User: The target is a STAS/SEC14 domain-containing protein from Hymenobacter.

Target sequence: MRLLDLYNQDEQLYCSIQLDRANEWIYATWMGYVPTDDAERGAEAYLSSLKHFTCPYLLNDNSRISGPWFDSTTWLEHVWAPVASELGLRYIAHVTPPDMLDTTADVADRRPFGNQFELQIFDDMAAAQEWLHSKQQLIRQAG

Starting binder sequence: SPDESARIRESIEELRKLLAEAEEYDSILAEVLIPVIEKLIAELEAGKDIDERRVDILIDSIGHALEIIASKGGRKKDDQ

Predicted complex (target, then binder):
Amino acid sequence: MRLLDLYNQDEQLYCSIQLDRANEWIYATWMGYVPTDDAERGAEAYLSSLKHFTCPYLLNDNSRISGPWFDSTTWLEHVWAPVASELGLRYIAHVTPPDMLDTTADVADRRPFGNQFELQIFDDMAAAQEWLHSKQQLIRQAG
Amino acid sequence: SPDESARIRESIEELRKLLAEAEEYDSILAEVLIPVIEKLIAELEAGKDIDERRVDILIDSIGHALEIIASKGGRKKDDQ
């Protein structure tokens, strides 16, 4: 189910947020060059989606971006992550272009979200989905 | 304890200030913050056993968010 589409100043789609009802996660896709202001608007749109329901799982698909990953760590750590965690986010599977895996892993090691939730970086969509399924299974077994 | 009750009242007072401030802006982030702040106030007023570190982090986070919102402008009009 499509929740929101975001367009940049050139009227190009750069972020799409969907509820994957079959897999029970939010699927955010990003494409093209995404400068900081656009990335923040997309991150805010994700938070707005959580006003309507609780979903602990985010599949964040950056496999089609054509630039650096959003790296405003102050905003992510001090604003976005605590709010997202309070709204119920627990697990992010982040899919990167394959040639950006090492760079993205280095950014993730700086803990741009602090300790608010679990972040795992993938260069393969199927692996990311499998990881989210494993987290869903852990919660069902615990509860 | 009187000291715990005083800290809870201080947190509620701060959250009420942040809520009033969030309501001044026409912003997606402000609209997200309002229900988060309202829920925190309600939990604290109900006397729930709440992690003080979680509340402090959220107060700081909401404050930073509102500073960013204010720096971008977009204050709501008063006529509704």

All structures and binding effects discussed here are computed, not measured.

What happens in the first step, with the binder mutations Leu33Met and Arg54Ser?

Advisor: They give a predicted loss. Ser54 gives up arginine's salt bridge to the target's Glu86, while Met33, like leucine, only grazes the target's Val83. The missing charge pair is the likelier cause, though the mutations come together.

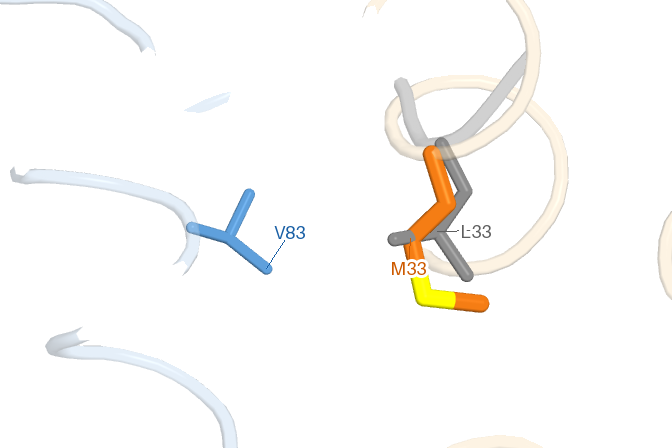
Leu33Met beside the target's Val83, with the old side chain gray, the new one orange and target residues blue. These views use one predicted model apiece and draw its polar contacts as dashes; the text goes by what most predictions agree on, which may be fewer bonds.

User: What about Ser61Asn?

Advisor: This is also a predicted loss. Serine hydrogen-bonds to the target's backbone at His78 and Val79, whereas asparagine keeps only the His78 bond. The binder's Ile57 and Leu58 lose some packing, suggesting that the larger side chain displaces helix 3.

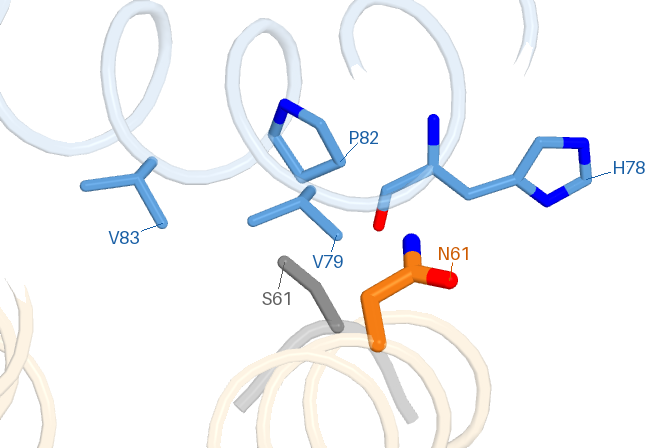
Ser61Asn with the target's His78, Val79, Pro82 and Val83.

User: And Val32His with Arg54Leu?

Advisor: The predicted loss is large, and the binder cannot be placed reliably. In the baseline, Val32 rests against the target's Leu47, Ser48 and Lys51. A bigger, more polar histidine may fit poorly there, and Leu54 cannot form a salt bridge.

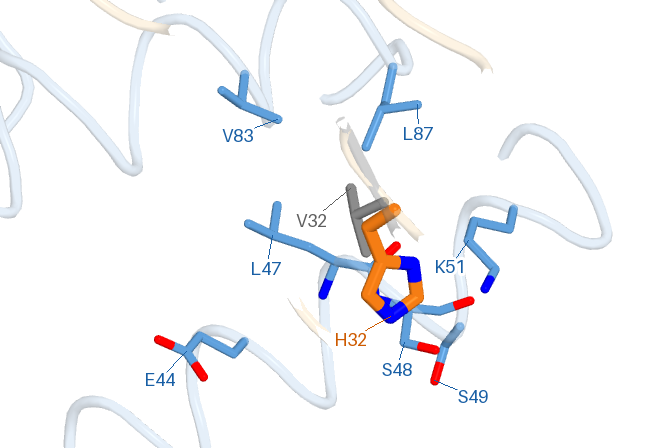
Val32His laid onto the baseline pose, near the target's Leu47, Ser48 and Lys51.

User: What does Ala65Gly do?

Advisor: It brings a large predicted gain and becomes the baseline. Both residues only brush the target's Val79, but the binder's Leu33 now packs against the target's Val83. Glycine usually costs helix stability, but removing a methyl group here may let the binder settle closer.

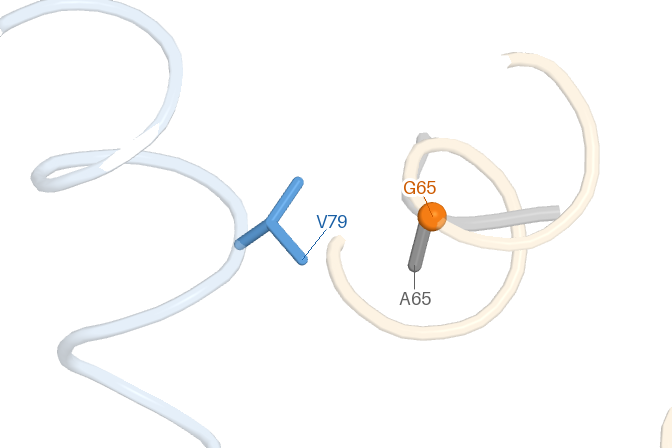
Ala65Gly beside the target's Val79.

User: How does Ile28Val compare?

Advisor: Predicted binding is about the same, so Ile28 stays. The shorter valine still reaches the target's Glu44. A salt bridge from the binder's Glu31 to the target's Lys51 disappears at no evident cost.

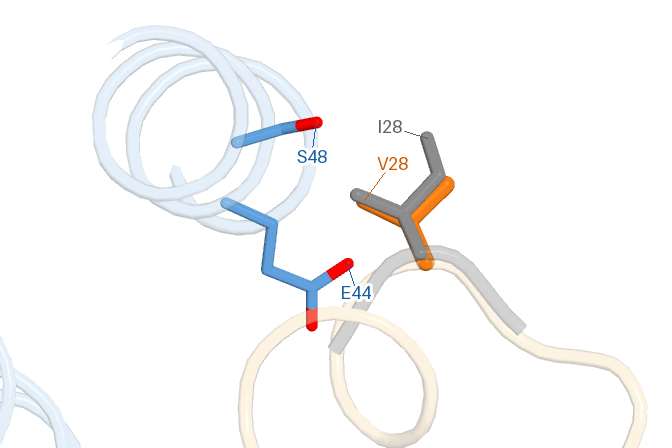
Ile28Val with the target's Glu44 and Ser48.

User: What about Pro35Phe and Leu40Phe in helix 2?

Advisor: The pair is neutral in the prediction and is not kept. Phe35 reaches the target's Lys51 and Leu87, and Phe40 its Glu86, where the old residues made little contact. The binder's Leu33 and Leu58 lose packing, however, which may cancel any benefit.

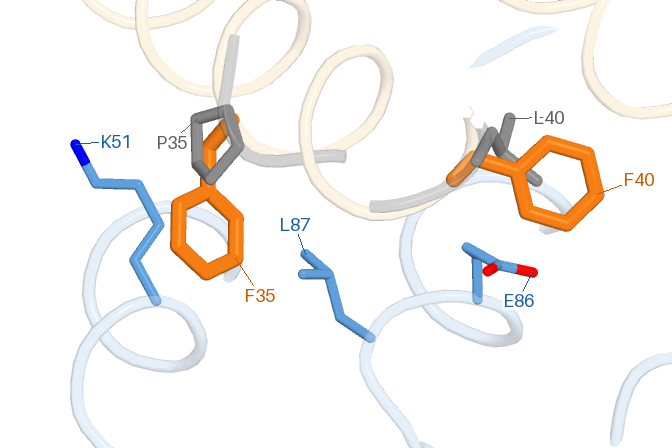
Pro35Phe and Leu40Phe with the target's Lys51, Glu86 and Leu87.

User: And His64Leu with Ile68Gln in helix 3?

Advisor: This step yields a predicted gain, and both mutations join the baseline. Ile68 simply lay against the target's Trp75, whereas glutamine's amide hydrogen-bonds to the target's Glu40 and Trp75. Position 64 skims the target either way, so these bonds are a plausible explanation, though neither mutation is tried alone.

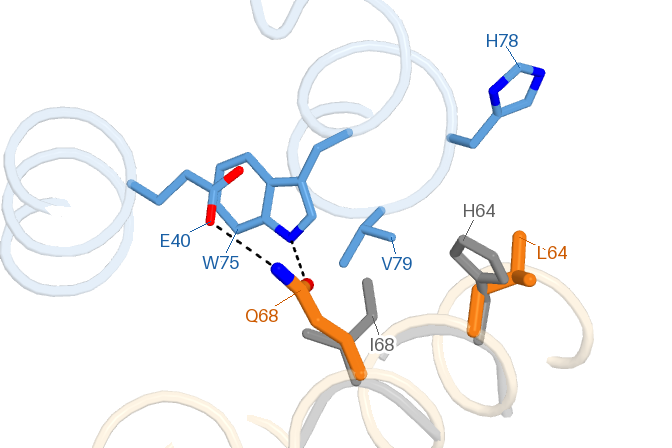
Ile68Gln and His64Leu with the target's Glu40, Trp75, His78 and Val79.

User: What comes of Lys48Val with Ser61Ala?

Advisor: A predicted gain follows, and both carry forward. Ala61 gives up serine's hydrogen bond to the target's His78 backbone but still sits on its Pro82, so small size may matter more than that bond. The binder's position 48 lies in a loop with no lasting target contact before or after, and its share is unknown.

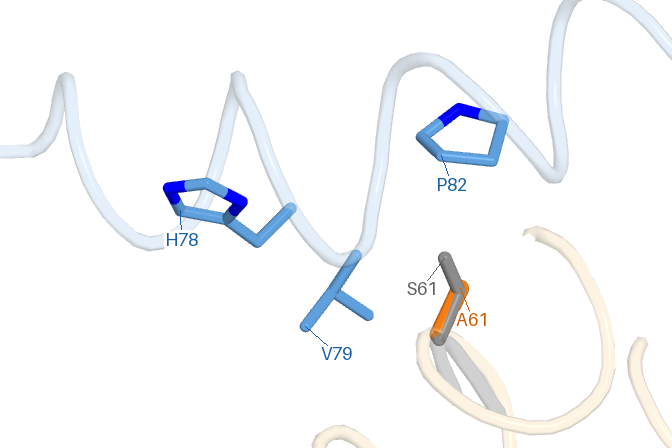
Ser61Ala with the target's His78, Val79 and Pro82.

User: How do Ala61Tyr and Gln68Trp fare?

Advisor: They cause a large predicted loss, with no dependable model of the complex. Tyrosine may be too bulky where alanine meets the target's Pro82, and tryptophan is unlikely to reproduce glutamine's hydrogen bonds. Either could be responsible.

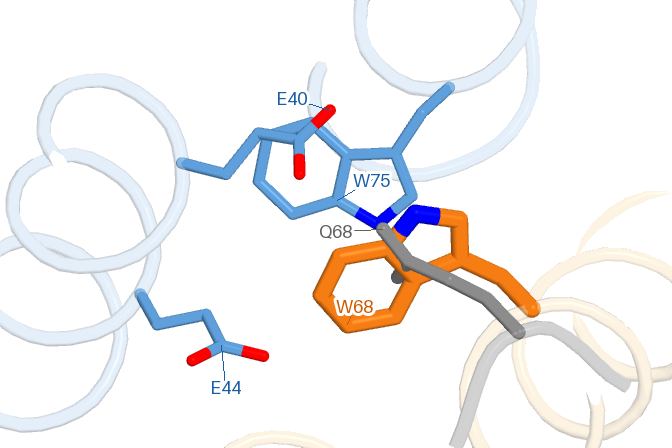
Gln68Trp with the target's Glu40, Glu44 and Trp75.

User: What about Arg54Ala with Gly65Ile?

Advisor: Again the predicted loss is large. Ile65 adds packing against the target's Val79 and Val83, but the binder's Leu33 leaves Val83, and its Lys72 leaves the target's Glu40. Isoleucine may wedge the surfaces apart, while Ala54 also forfeits the salt bridge to the target's Glu86.

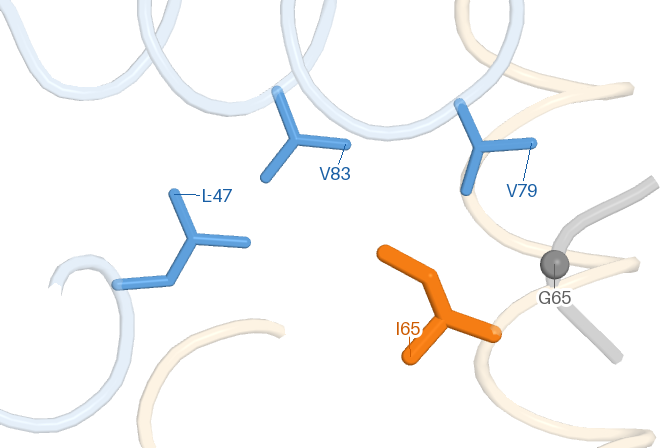
Gly65Ile with the target's Leu47, Val79 and Val83.

User: What does Glu31Trp do?

Advisor: It leaves predicted binding essentially unchanged, and Glu31 remains. Both side chains make only glancing contact with the target's Lys51, which suggests a peripheral position.

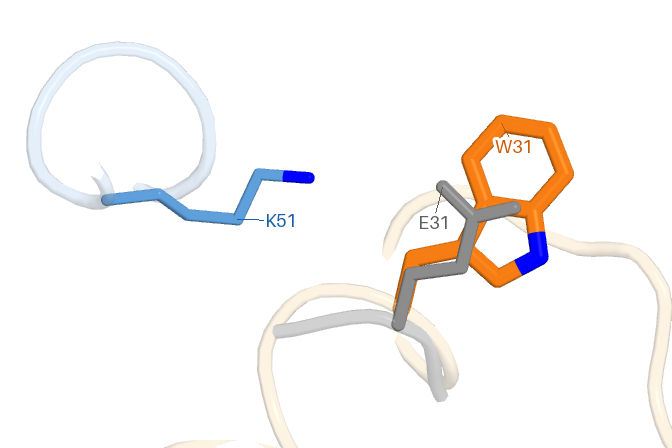
Glu31Trp beside the target's Lys51.

User: And Ala61Met with Leu64Tyr?

Advisor: The result is a large predicted loss, and the binder's placement becomes uncertain. Both mutations add bulk opposite the target's His78, Val79 and Pro82. Crowding would agree with the other enlargements at position 61, but no reliable contacts confirm it.

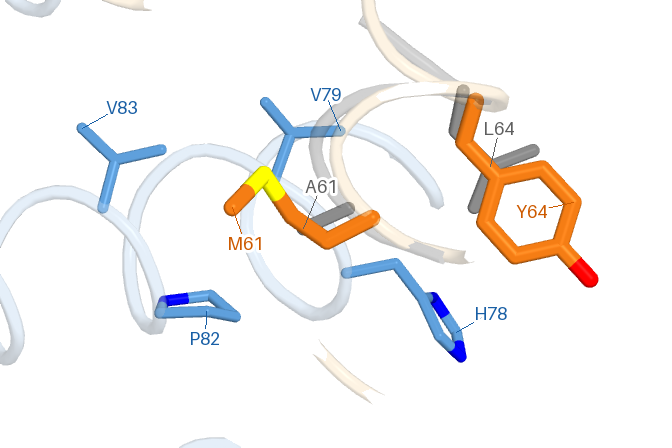
Ala61Met and Leu64Tyr with the target's His78, Val79, Pro82 and Val83.

User: How does Leu58Val compare?

Advisor: The prediction is about level, so Leu58 stays. Valine retains contact with the target's Glu86 but loses its Pro82. New packing by the binder's Arg54 and Ala61 may compensate.

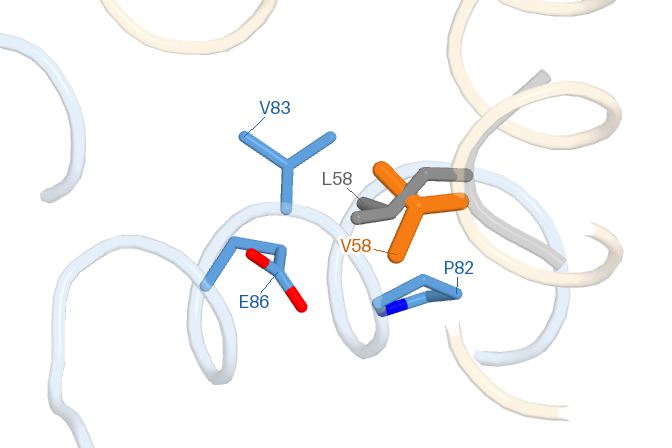
Leu58Val with the target's Pro82, Val83 and Glu86.

User: What happens with Leu29Met and Leu58Tyr?

Advisor: Together they produce a large predicted loss. Met29 extends beyond the target's Glu44 to its Leu47 and Val83, and Tyr58 adds a hydrogen bond to its Glu86. Yet the binder's Arg54 loses its salt bridge and Ile28 its packing on Glu44, so the new contacts may displace more useful ones.

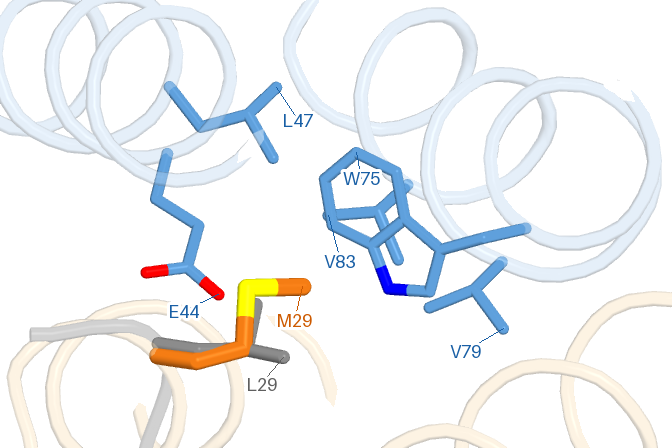
Leu29Met with the target's Glu44, Leu47, Trp75, Val79 and Val83.

User: And Leu40Tyr with Lys72Arg?

Advisor: That is a predicted loss. Lys72 pairs with the target's Asp37 and Glu40, whereas arginine switches to its Glu44. Tyr40 gains packing against the target's Glu86, while the binder's Leu58 slips off the target's Pro82. Either rearrangement could account for the result.

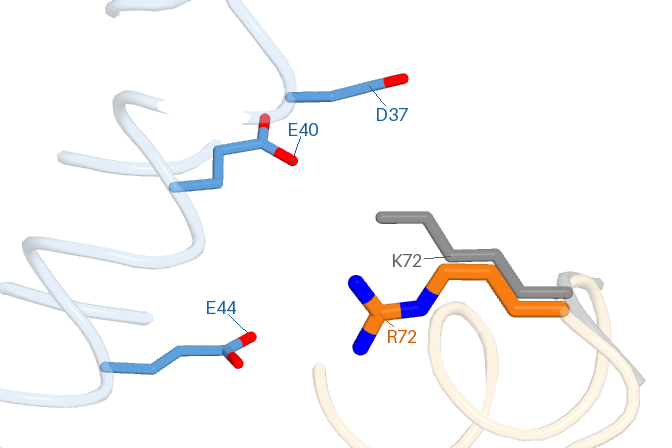
Lys72Arg with the target's Asp37, Glu40 and Glu44.

User: What about Leu33Tyr with Ala61Pro?

Advisor: A loss is predicted here too. Tyr33 keeps the contact with the target's Val83, and Pro61 the one with its Pro82, but the binder's Ile57 loses its packing. Proline lacks a backbone hydrogen-bond donor and may distort helix 3, although tyrosine's bulk could also contribute.

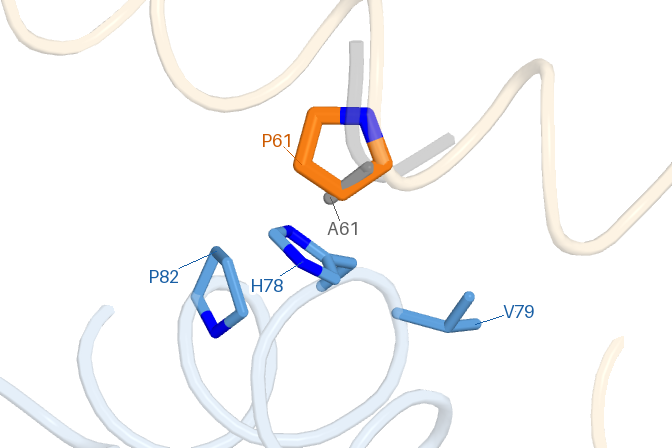
Ala61Pro with the target's His78, Val79 and Pro82.

User: How do Ile28Met and Arg54Lys fare?

Advisor: They make no appreciable predicted difference, and the baseline stands. Lysine preserves the salt bridge to the target's Glu86, suggesting that either positive side chain can serve. Met28 spreads from the target's Glu44 onto its Ala45 and Ser48 without evident benefit.

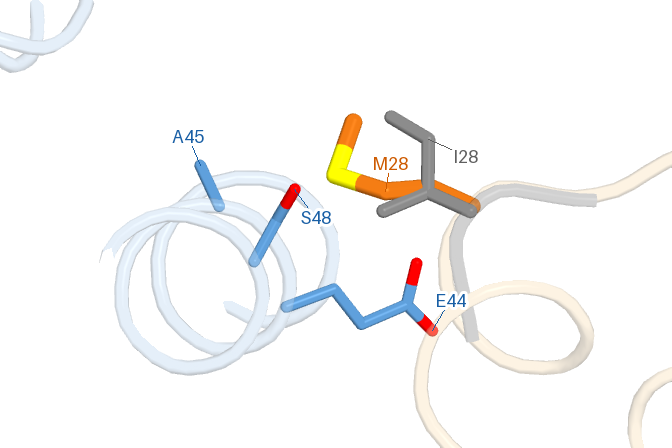
Ile28Met with the target's Glu44, Ala45 and Ser48.

User: Which design is best overall, and what does this target want from a binder?

Advisor: The best carries Lys48Val, Ser61Ala, His64Leu, Ala65Gly and Ile68Gln. It shows a large predicted gain over the start, with a confidently modelled interface.

Final sequence: SPDESARIRESIEELRKLLAEAEEYDSILAEVLIPVIEKLIAELEAGVDIDERRVDILIDAIGLGLEQIASKGGRKKDDQ

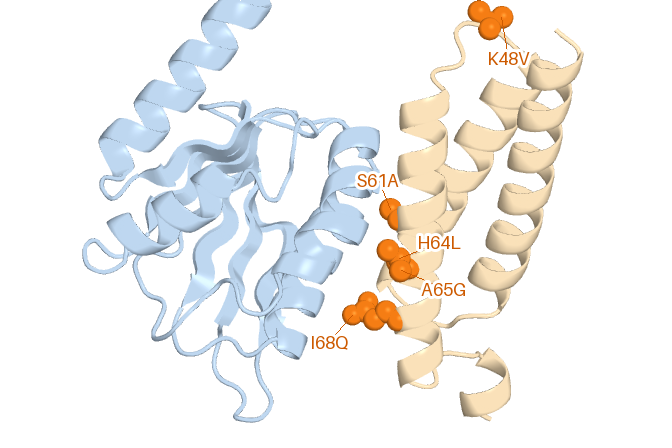
The final complex, with the target pale blue, the binder pale orange and side chains that differ from the start as orange spheres.

The predictions favor small residues where helix 3 passes the target's Val79 and Pro82: glycine at 65, the only gain traced to a single mutation, and alanine at 61. Aliphatic side chains supply most of the packing. The binder's Ile28 and Leu29 meet the target's Glu44, Val32 its Leu47 and Ser48, Leu33 its Val83, Val36 its Leu87, and Ile57 and Leu58 its Pro82.

The favored polar contacts, inferred from paired mutations, are arginine or lysine at 54 for the target's Glu86, glutamine at 68 for its Glu40 and Trp75, and lysine at 72 for its Asp37 and Glu40.

The predictions argue against bulk at binder positions 61 and 65 and, less directly, against proline at 61, histidine at 32 and an uncharged residue at 54. Larger side chains that add contacts while displacing existing ones bring no predicted gain.